The target was a WhiB family redox-sensing transcriptional regulator from Streptosporangium.

Target sequence: MAIAAAIRTWHDDAECRGIDHYVFANDTEPLPDGRPRPPYDDEEAKRYCRRCPVRERCLKDALDRRDFHLTRGGLNSDELRAESRRRVRRAAAAR

Starting minibinder sequence: SEILRLVKKAAKAKSKKERIKLYKKIKKLSRKKIHKQSYLVDASEYFGYYMKAKKELKKLKKSQ

Folding the sequences together gives this model.
């Protein structure tokens, strides 16, 4: 009897596996002692994405879903929104 | 589904006090769910609820 292989998704290959999800999100919640949280620095998240073997698929997934809550595929939330708008404009111009 | 139920209830709530209570609960539960997800993509929906709750609480606090 052959043991059935577990179904793998492209998410299993993502470099961000096992990393604190908050690394990829802007969180403005004050620190426990009441101090304001520093502005979000997306560079740590982008370092993981630059090494990620599925980065381009992740970016496509985020844009296809219009899911701009997190840094995905090398782009932070604001950059994802801008890229989405740019692709819509490019598609319209190509008509 | 529990968080979505709370979000719908908060949208229908008439009382400022009840809305604050519901969004505080949504925020707490969403944050907890974020930490439980294996894949970043699965956590994204909960980040959506979390950030919405924070935004709504800020608005309600400002109007006091």

All structures were predicted, and every outcome came from scoring their interfaces rather than from measurement.

## Variant 1: S38Q

S38Q scored about level with the starting design and was not kept. In a binder loop, S38 had only grazed the target's R17 and H21. The longer glutamine also came within reach of target D12, but its contacts were all marginal.

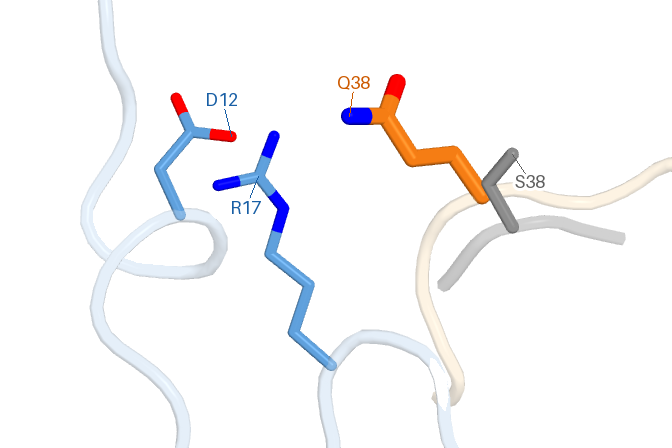
S38Q with target D12 and R17, showing the old side chain in gray, the new one in orange and the target residues in blue. Here and below, any dashes link polar atoms that lie close in one sampled model; only those that persist from model to model count as bonds in the text.

## Variant 2: S44F

S44F was inferior to the starting design by the score. The serine, in binder helix 3, had hydrogen-bonded to target D67 and rested against L70. With phenylalanine there, the binder could not be placed reliably. Losing the hydroxyl and adding a bulky ring may both have hurt.

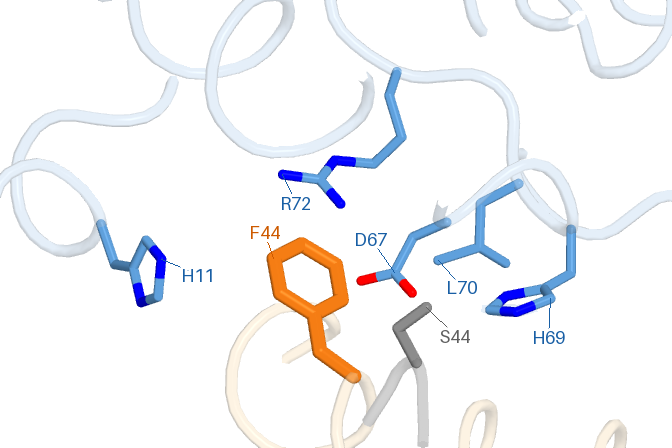
S44F with target H11, D67, H69, L70 and R72.

## Variant 3: K27Q

The score hardly moved with K27Q, so the starting design stayed. K27, in binder helix 2, had formed a salt bridge with target E29, whereas the neutral glutamine found no lasting partner. Elsewhere, binder V41 gained contact with target R65. Either the salt bridge contributed little or the new contact offset its loss.

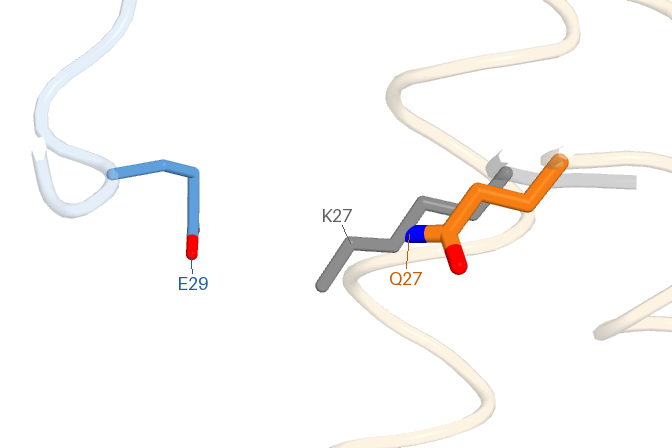
K27Q with target E29.

## Variant 4: H35M

H35M was on a par with the starting design. In binder helix 2, the histidine had brushed target Y22, while methionine lay against target P32 instead. A flexible nonpolar chain is a reasonable partner for a proline ring, but the pairing brought no clear benefit.

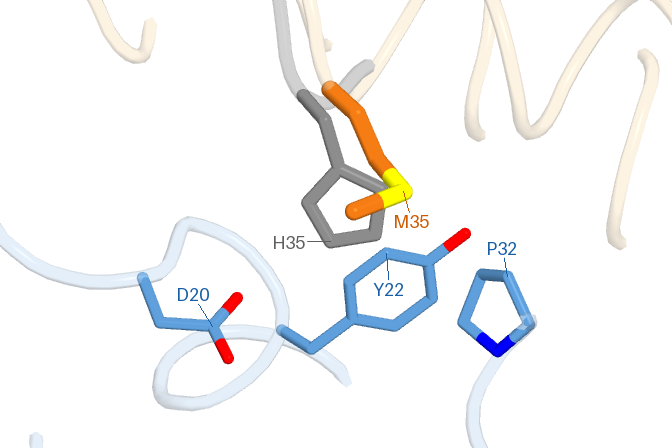
H35M with target D20, Y22 and P32.

## Variant 5: M51A

M51A left the score essentially unchanged from the start. M51, in binder helix 3, had made only glancing contact with target N26, and alanine made no consistent contact. Since most of the side chain could go without penalty, methionine was probably doing little at the interface.

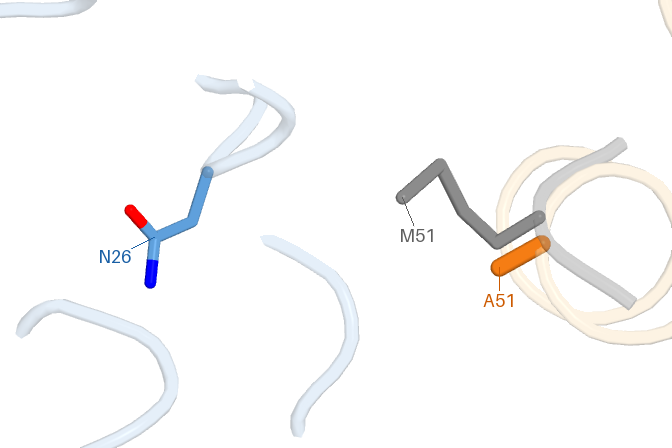
M51A with target N26.

## Variant 6: F47M

By the score, F47M was comparable to the starting design. The phenylalanine in binder helix 3 had nestled among target H21, Y22, A25 and L70. Methionine lost H21 but reached the others, so a flexible hydrophobic side chain seemed an adequate substitute in this background.

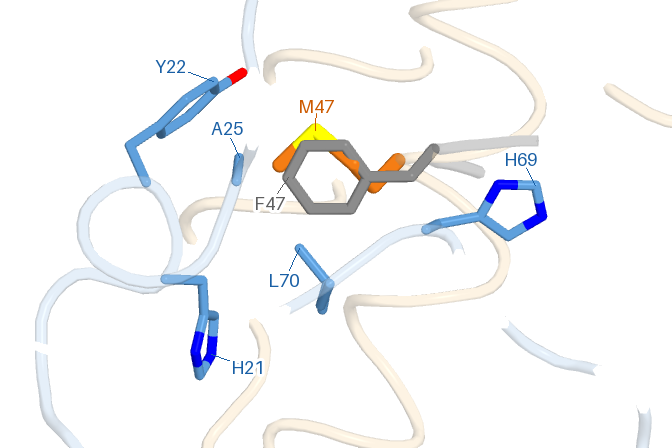
F47M with target H21, Y22, A25, H69 and L70.

## Variant 7: H35L

H35L also roughly tied with the starting design. Leucine at this helix 2 position of the binder skimmed target Y22, just as histidine had. Together with H35M, this suggested that hydrophobicity alone offered little here.

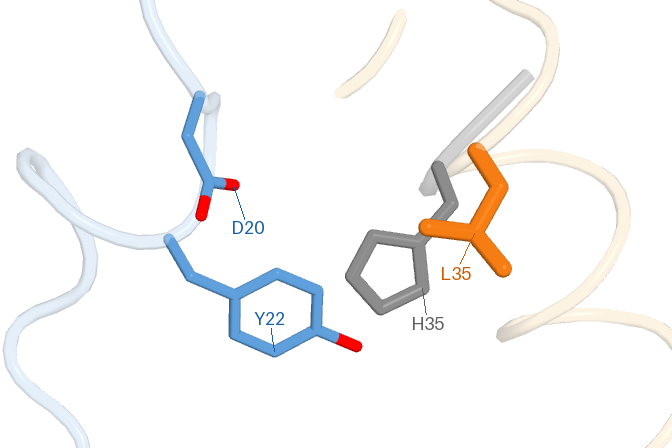
H35L with target D20 and Y22.

## Variant 8: R31Y

R31Y made no appreciable difference to the score, and the starting design remained the best design so far. R31, in binder helix 2, had been in faint contact with target Y22 and E29. Tyrosine settled more fully against Y22, as one aromatic ring readily does with another, but the closer contact gave no advantage.

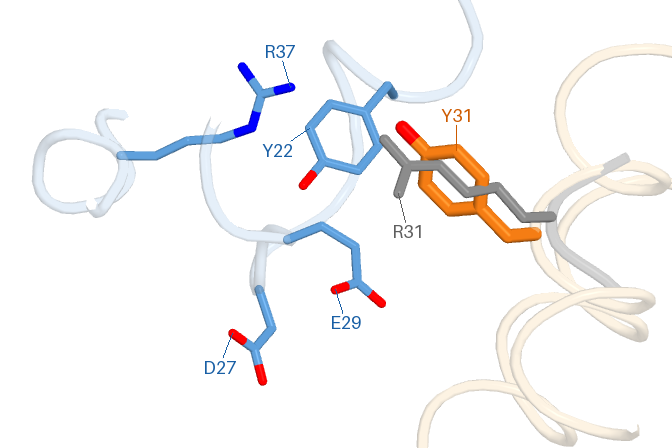
R31Y with target Y22, D27, E29 and R37.

## Variant 9: L40A

Against the starting design, L40A was inferior by the score. L40, in binder helix 3, had sat among target C16, H21, F24 and L70, a largely nonpolar cluster suited to leucine. The alanine variant gave no dependable model of the complex. A methyl group was probably too small to fill the site.

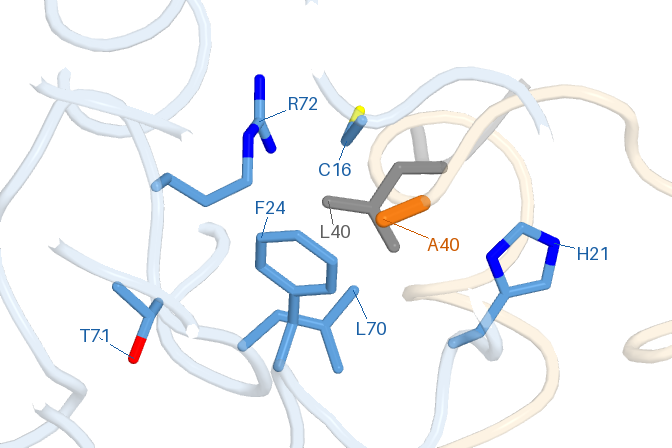
L40A with target C16, H21, F24, L70, T71 and R72.

## Variant 10: M51F

M51F was superior to the starting design by the score and became the best design so far. Where methionine had only grazed target N26, phenylalanine extended from binder helix 3 to lie against both N26 and H69. Binder V41 also picked up target R65, although that had happened with K27Q without a net gain. The likelier explanation was that a broad, rigid ring covered surface that neither methionine nor alanine engaged well.

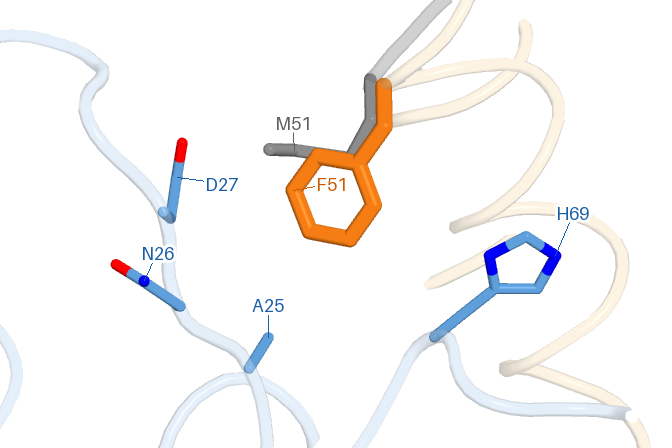
M51F with target A25, N26, D27 and H69.

## Variant 11: L40V

Adding L40V to the M51F design gave a variant that was inferior by the score. Valine retained target C16, H21 and F24 but no longer reached L70. Binder V41 exchanged target R65 for W10, and binder F51 gained target D27. As with alanine, the shorter side chain appeared to underfill the leucine's site.

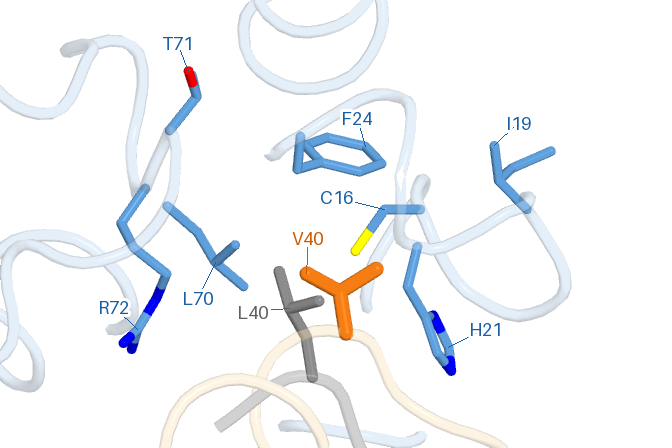
L40V with target C16, I19, H21, F24, L70, T71 and R72.

## Variant 12: L40F

L40F was far inferior to the M51F design by the score. No trustworthy arrangement of the complex emerged, so the fate of leucine's contacts with target C16, H21, F24 and L70 was unknown. The ring may have been too large or too flat. With smaller and larger replacements both losing ground, the site seemed to select for shape as well as hydrophobicity.

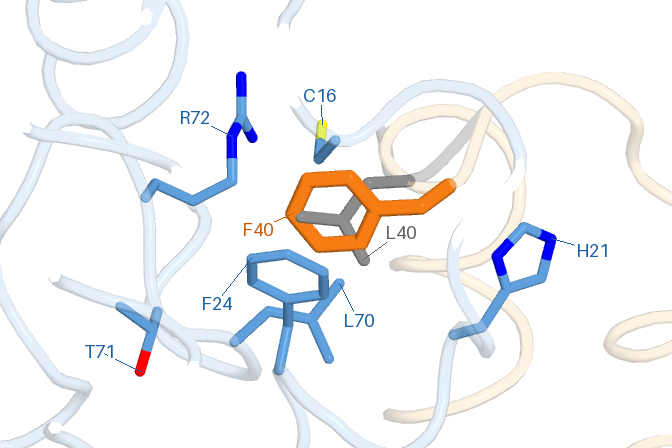
L40F with target C16, H21, F24, L70, T71 and R72.

## Variant 13: Y39W

By the score, Y39W was inferior to the best design so far. From the binder loop, Y39 had leaned on target H11, D12 and R17 and hydrogen-bonded to D12. Tryptophan kept only H11, and binder V41 lost target R65. The larger indole, which lacks tyrosine's hydroxyl, apparently could not reproduce the fit to this polar patch.

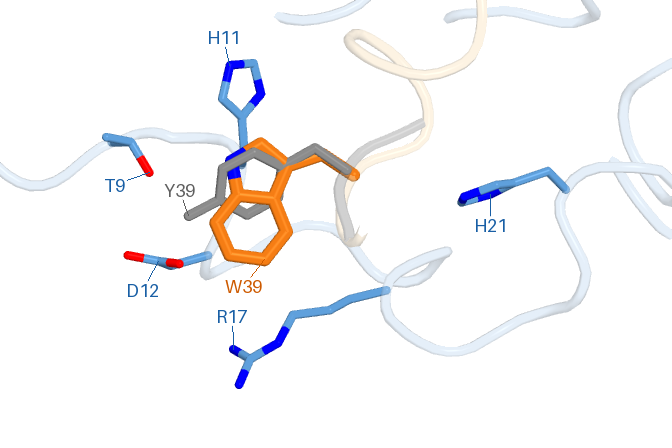
Y39W with target T9, H11, D12, R17 and H21.

## Variant 14: F47M

F47M, this time made in the M51F design, was far inferior to that design by the score. Methionine still met target H21, Y22, A25 and L70, and the losses appeared elsewhere along binder helix 3. S44 came away from target L70, F51 from target H69, and K54 lost a hydrogen bond to target T28.

The rigid F47 ring may have held the helix in a position that let F51 contribute, a role that would have mattered less alongside M51. A mutation tolerated in one background had become costly in another.

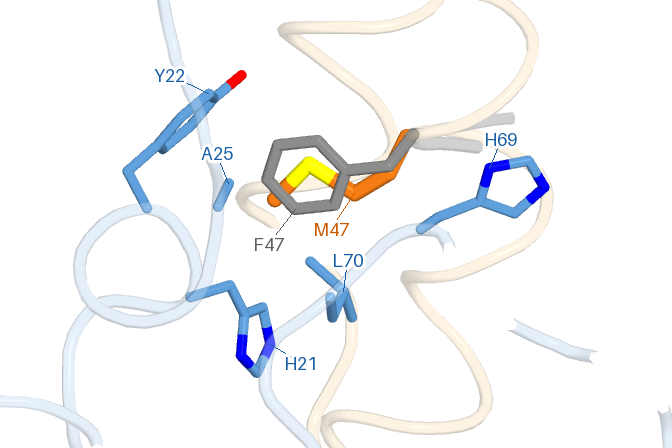
F47M with target H21, Y22, A25, H69 and L70.

## Variant 15: F47Y

F47Y scored about the same as the M51F design and was not adopted. Tyrosine retained target A25 and L70 but gave up H21 and Y22, and binder I34 also lost Y22. Meanwhile, binder R31 gained a hydrogen bond to the backbone of target P30, binder H35 met target P32, and binder F51 met target D27. These shifts may have balanced out, consistent with either aromatic ring supporting helix 3.

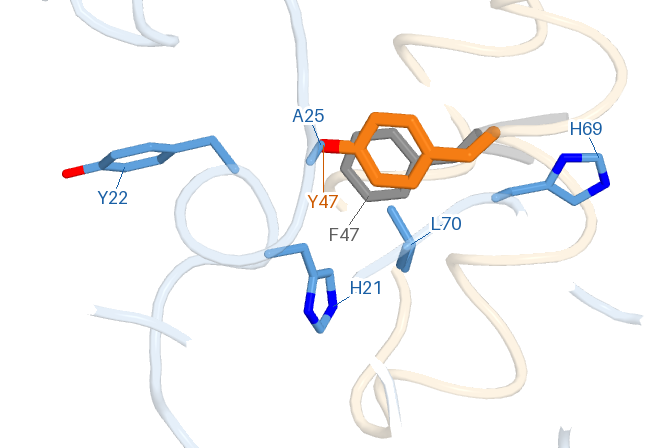
F47Y with target H21, Y22, A25, H69 and L70.

## Variant 16: K54I

With K54I, the binder was far superior to the M51F design by the score, making M51F/K54I the best design so far. The lysine in binder helix 3 had formed a salt bridge with target D27 and a hydrogen bond with T28. Isoleucine gave up both and rested against target E29. Binder K27 also drew against E29, while binder V41 lost target R65.

Polar bonds at a surface compete with water, and immobilizing a flexible lysine has a cost. A compact nonpolar side chain against the methylene groups of E29 may have suited this target loop better, although the contacts alone did not explain the size of the gain.

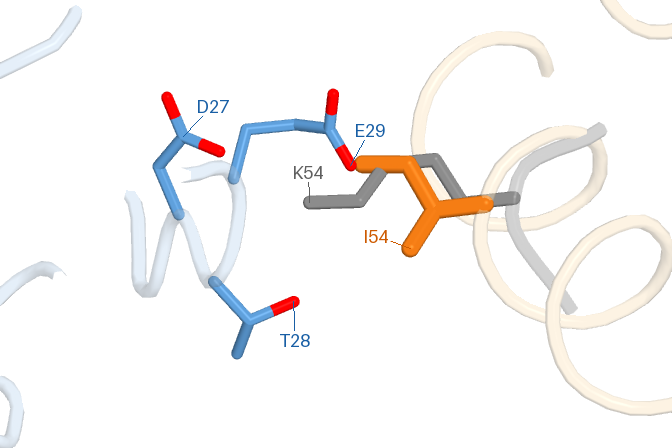
K54I with target D27, T28 and E29.

## Variant 17: S44H

S44H was far inferior to M51F/K54I by the score. Like serine, histidine hydrogen-bonded to target D67 and touched L70, and it added packing against D67, so lost contacts did not account for the drop. Taken with S44F, the result suggested that this position on binder helix 3 had too little room for a ring, even one able to hydrogen-bond.

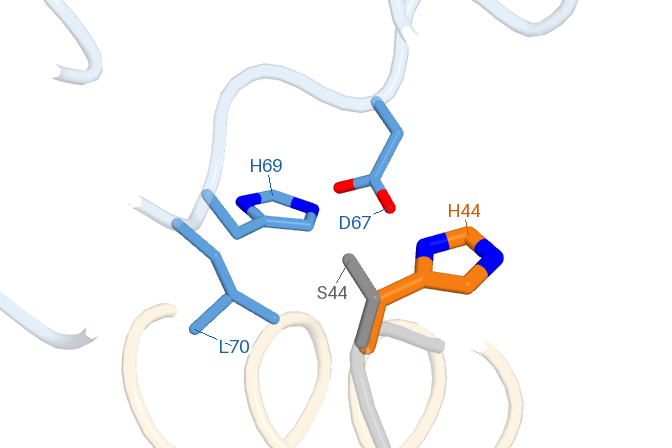
S44H with target D67, H69 and L70.

## Variant 18: I3V

I3V was about even with M51F/K54I and was not carried forward. Neither isoleucine nor valine at this position in binder helix 1 made persistent contact with the target, which fitted the lack of an effect.

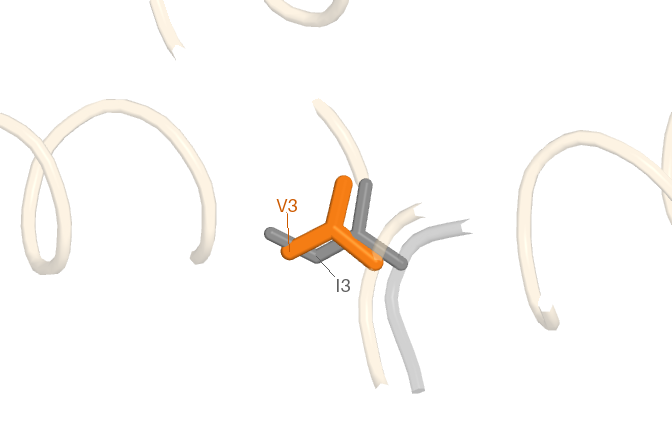
I3V, with no target residue close enough to be drawn.

## The final design

The best design overall was M51F/K54I. It was far superior to the starting design by the score, and its interface was predicted with confidence.

Final sequence: SEILRLVKKAAKAKSKKERIKLYKKIKKLSRKKIHKQSYLVDASEYFGYYFKAIKELKKLKKSQ

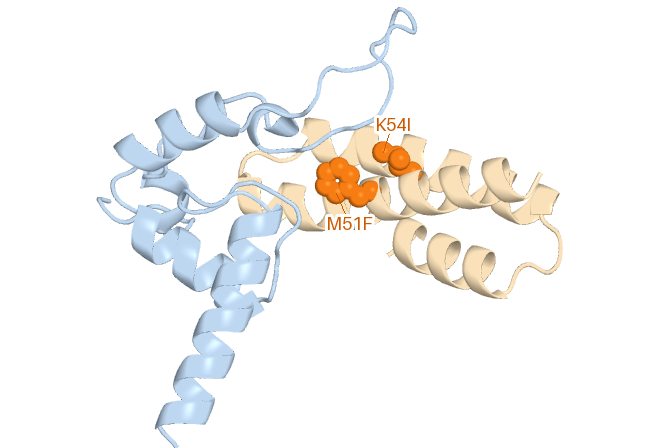
The whole final complex, with the target in pale blue, the binder in pale orange and the side chains changed by M51F/K54I as orange spheres.

## What the target wanted from a binder

The predictions favored an interface carried by binder helix 3 and the loop before it. Leucine was the preferred side chain at binder position 40, among target C16, H21, F24 and L70. Position 39 did better with tyrosine, hydrogen-bonded to target D12, and position 44 with a small serine, hydrogen-bonded to target D67. Binder I34, Q37 and A43 against target H21, V41 against target H11 and R72, and Y50 hydrogen-bonded to target D27 also belonged to the modelled interface, but were never varied.

Further along the helix, the predictions favored phenylalanine at 51 against target N26 and H69, together with an aromatic ring at 47 over target A25 and L70. At 54 they preferred isoleucine beside target E29 to a salt-bridging lysine. The mutations tried at binder positions 3, 27, 31, 35 and 38 made little difference.

For stronger predicted binding, the changes to avoid were shrinking L40 or making it aromatic, putting a bulky ring at 44, replacing Y39 with tryptophan, and exchanging F47 for methionine once F51 was present.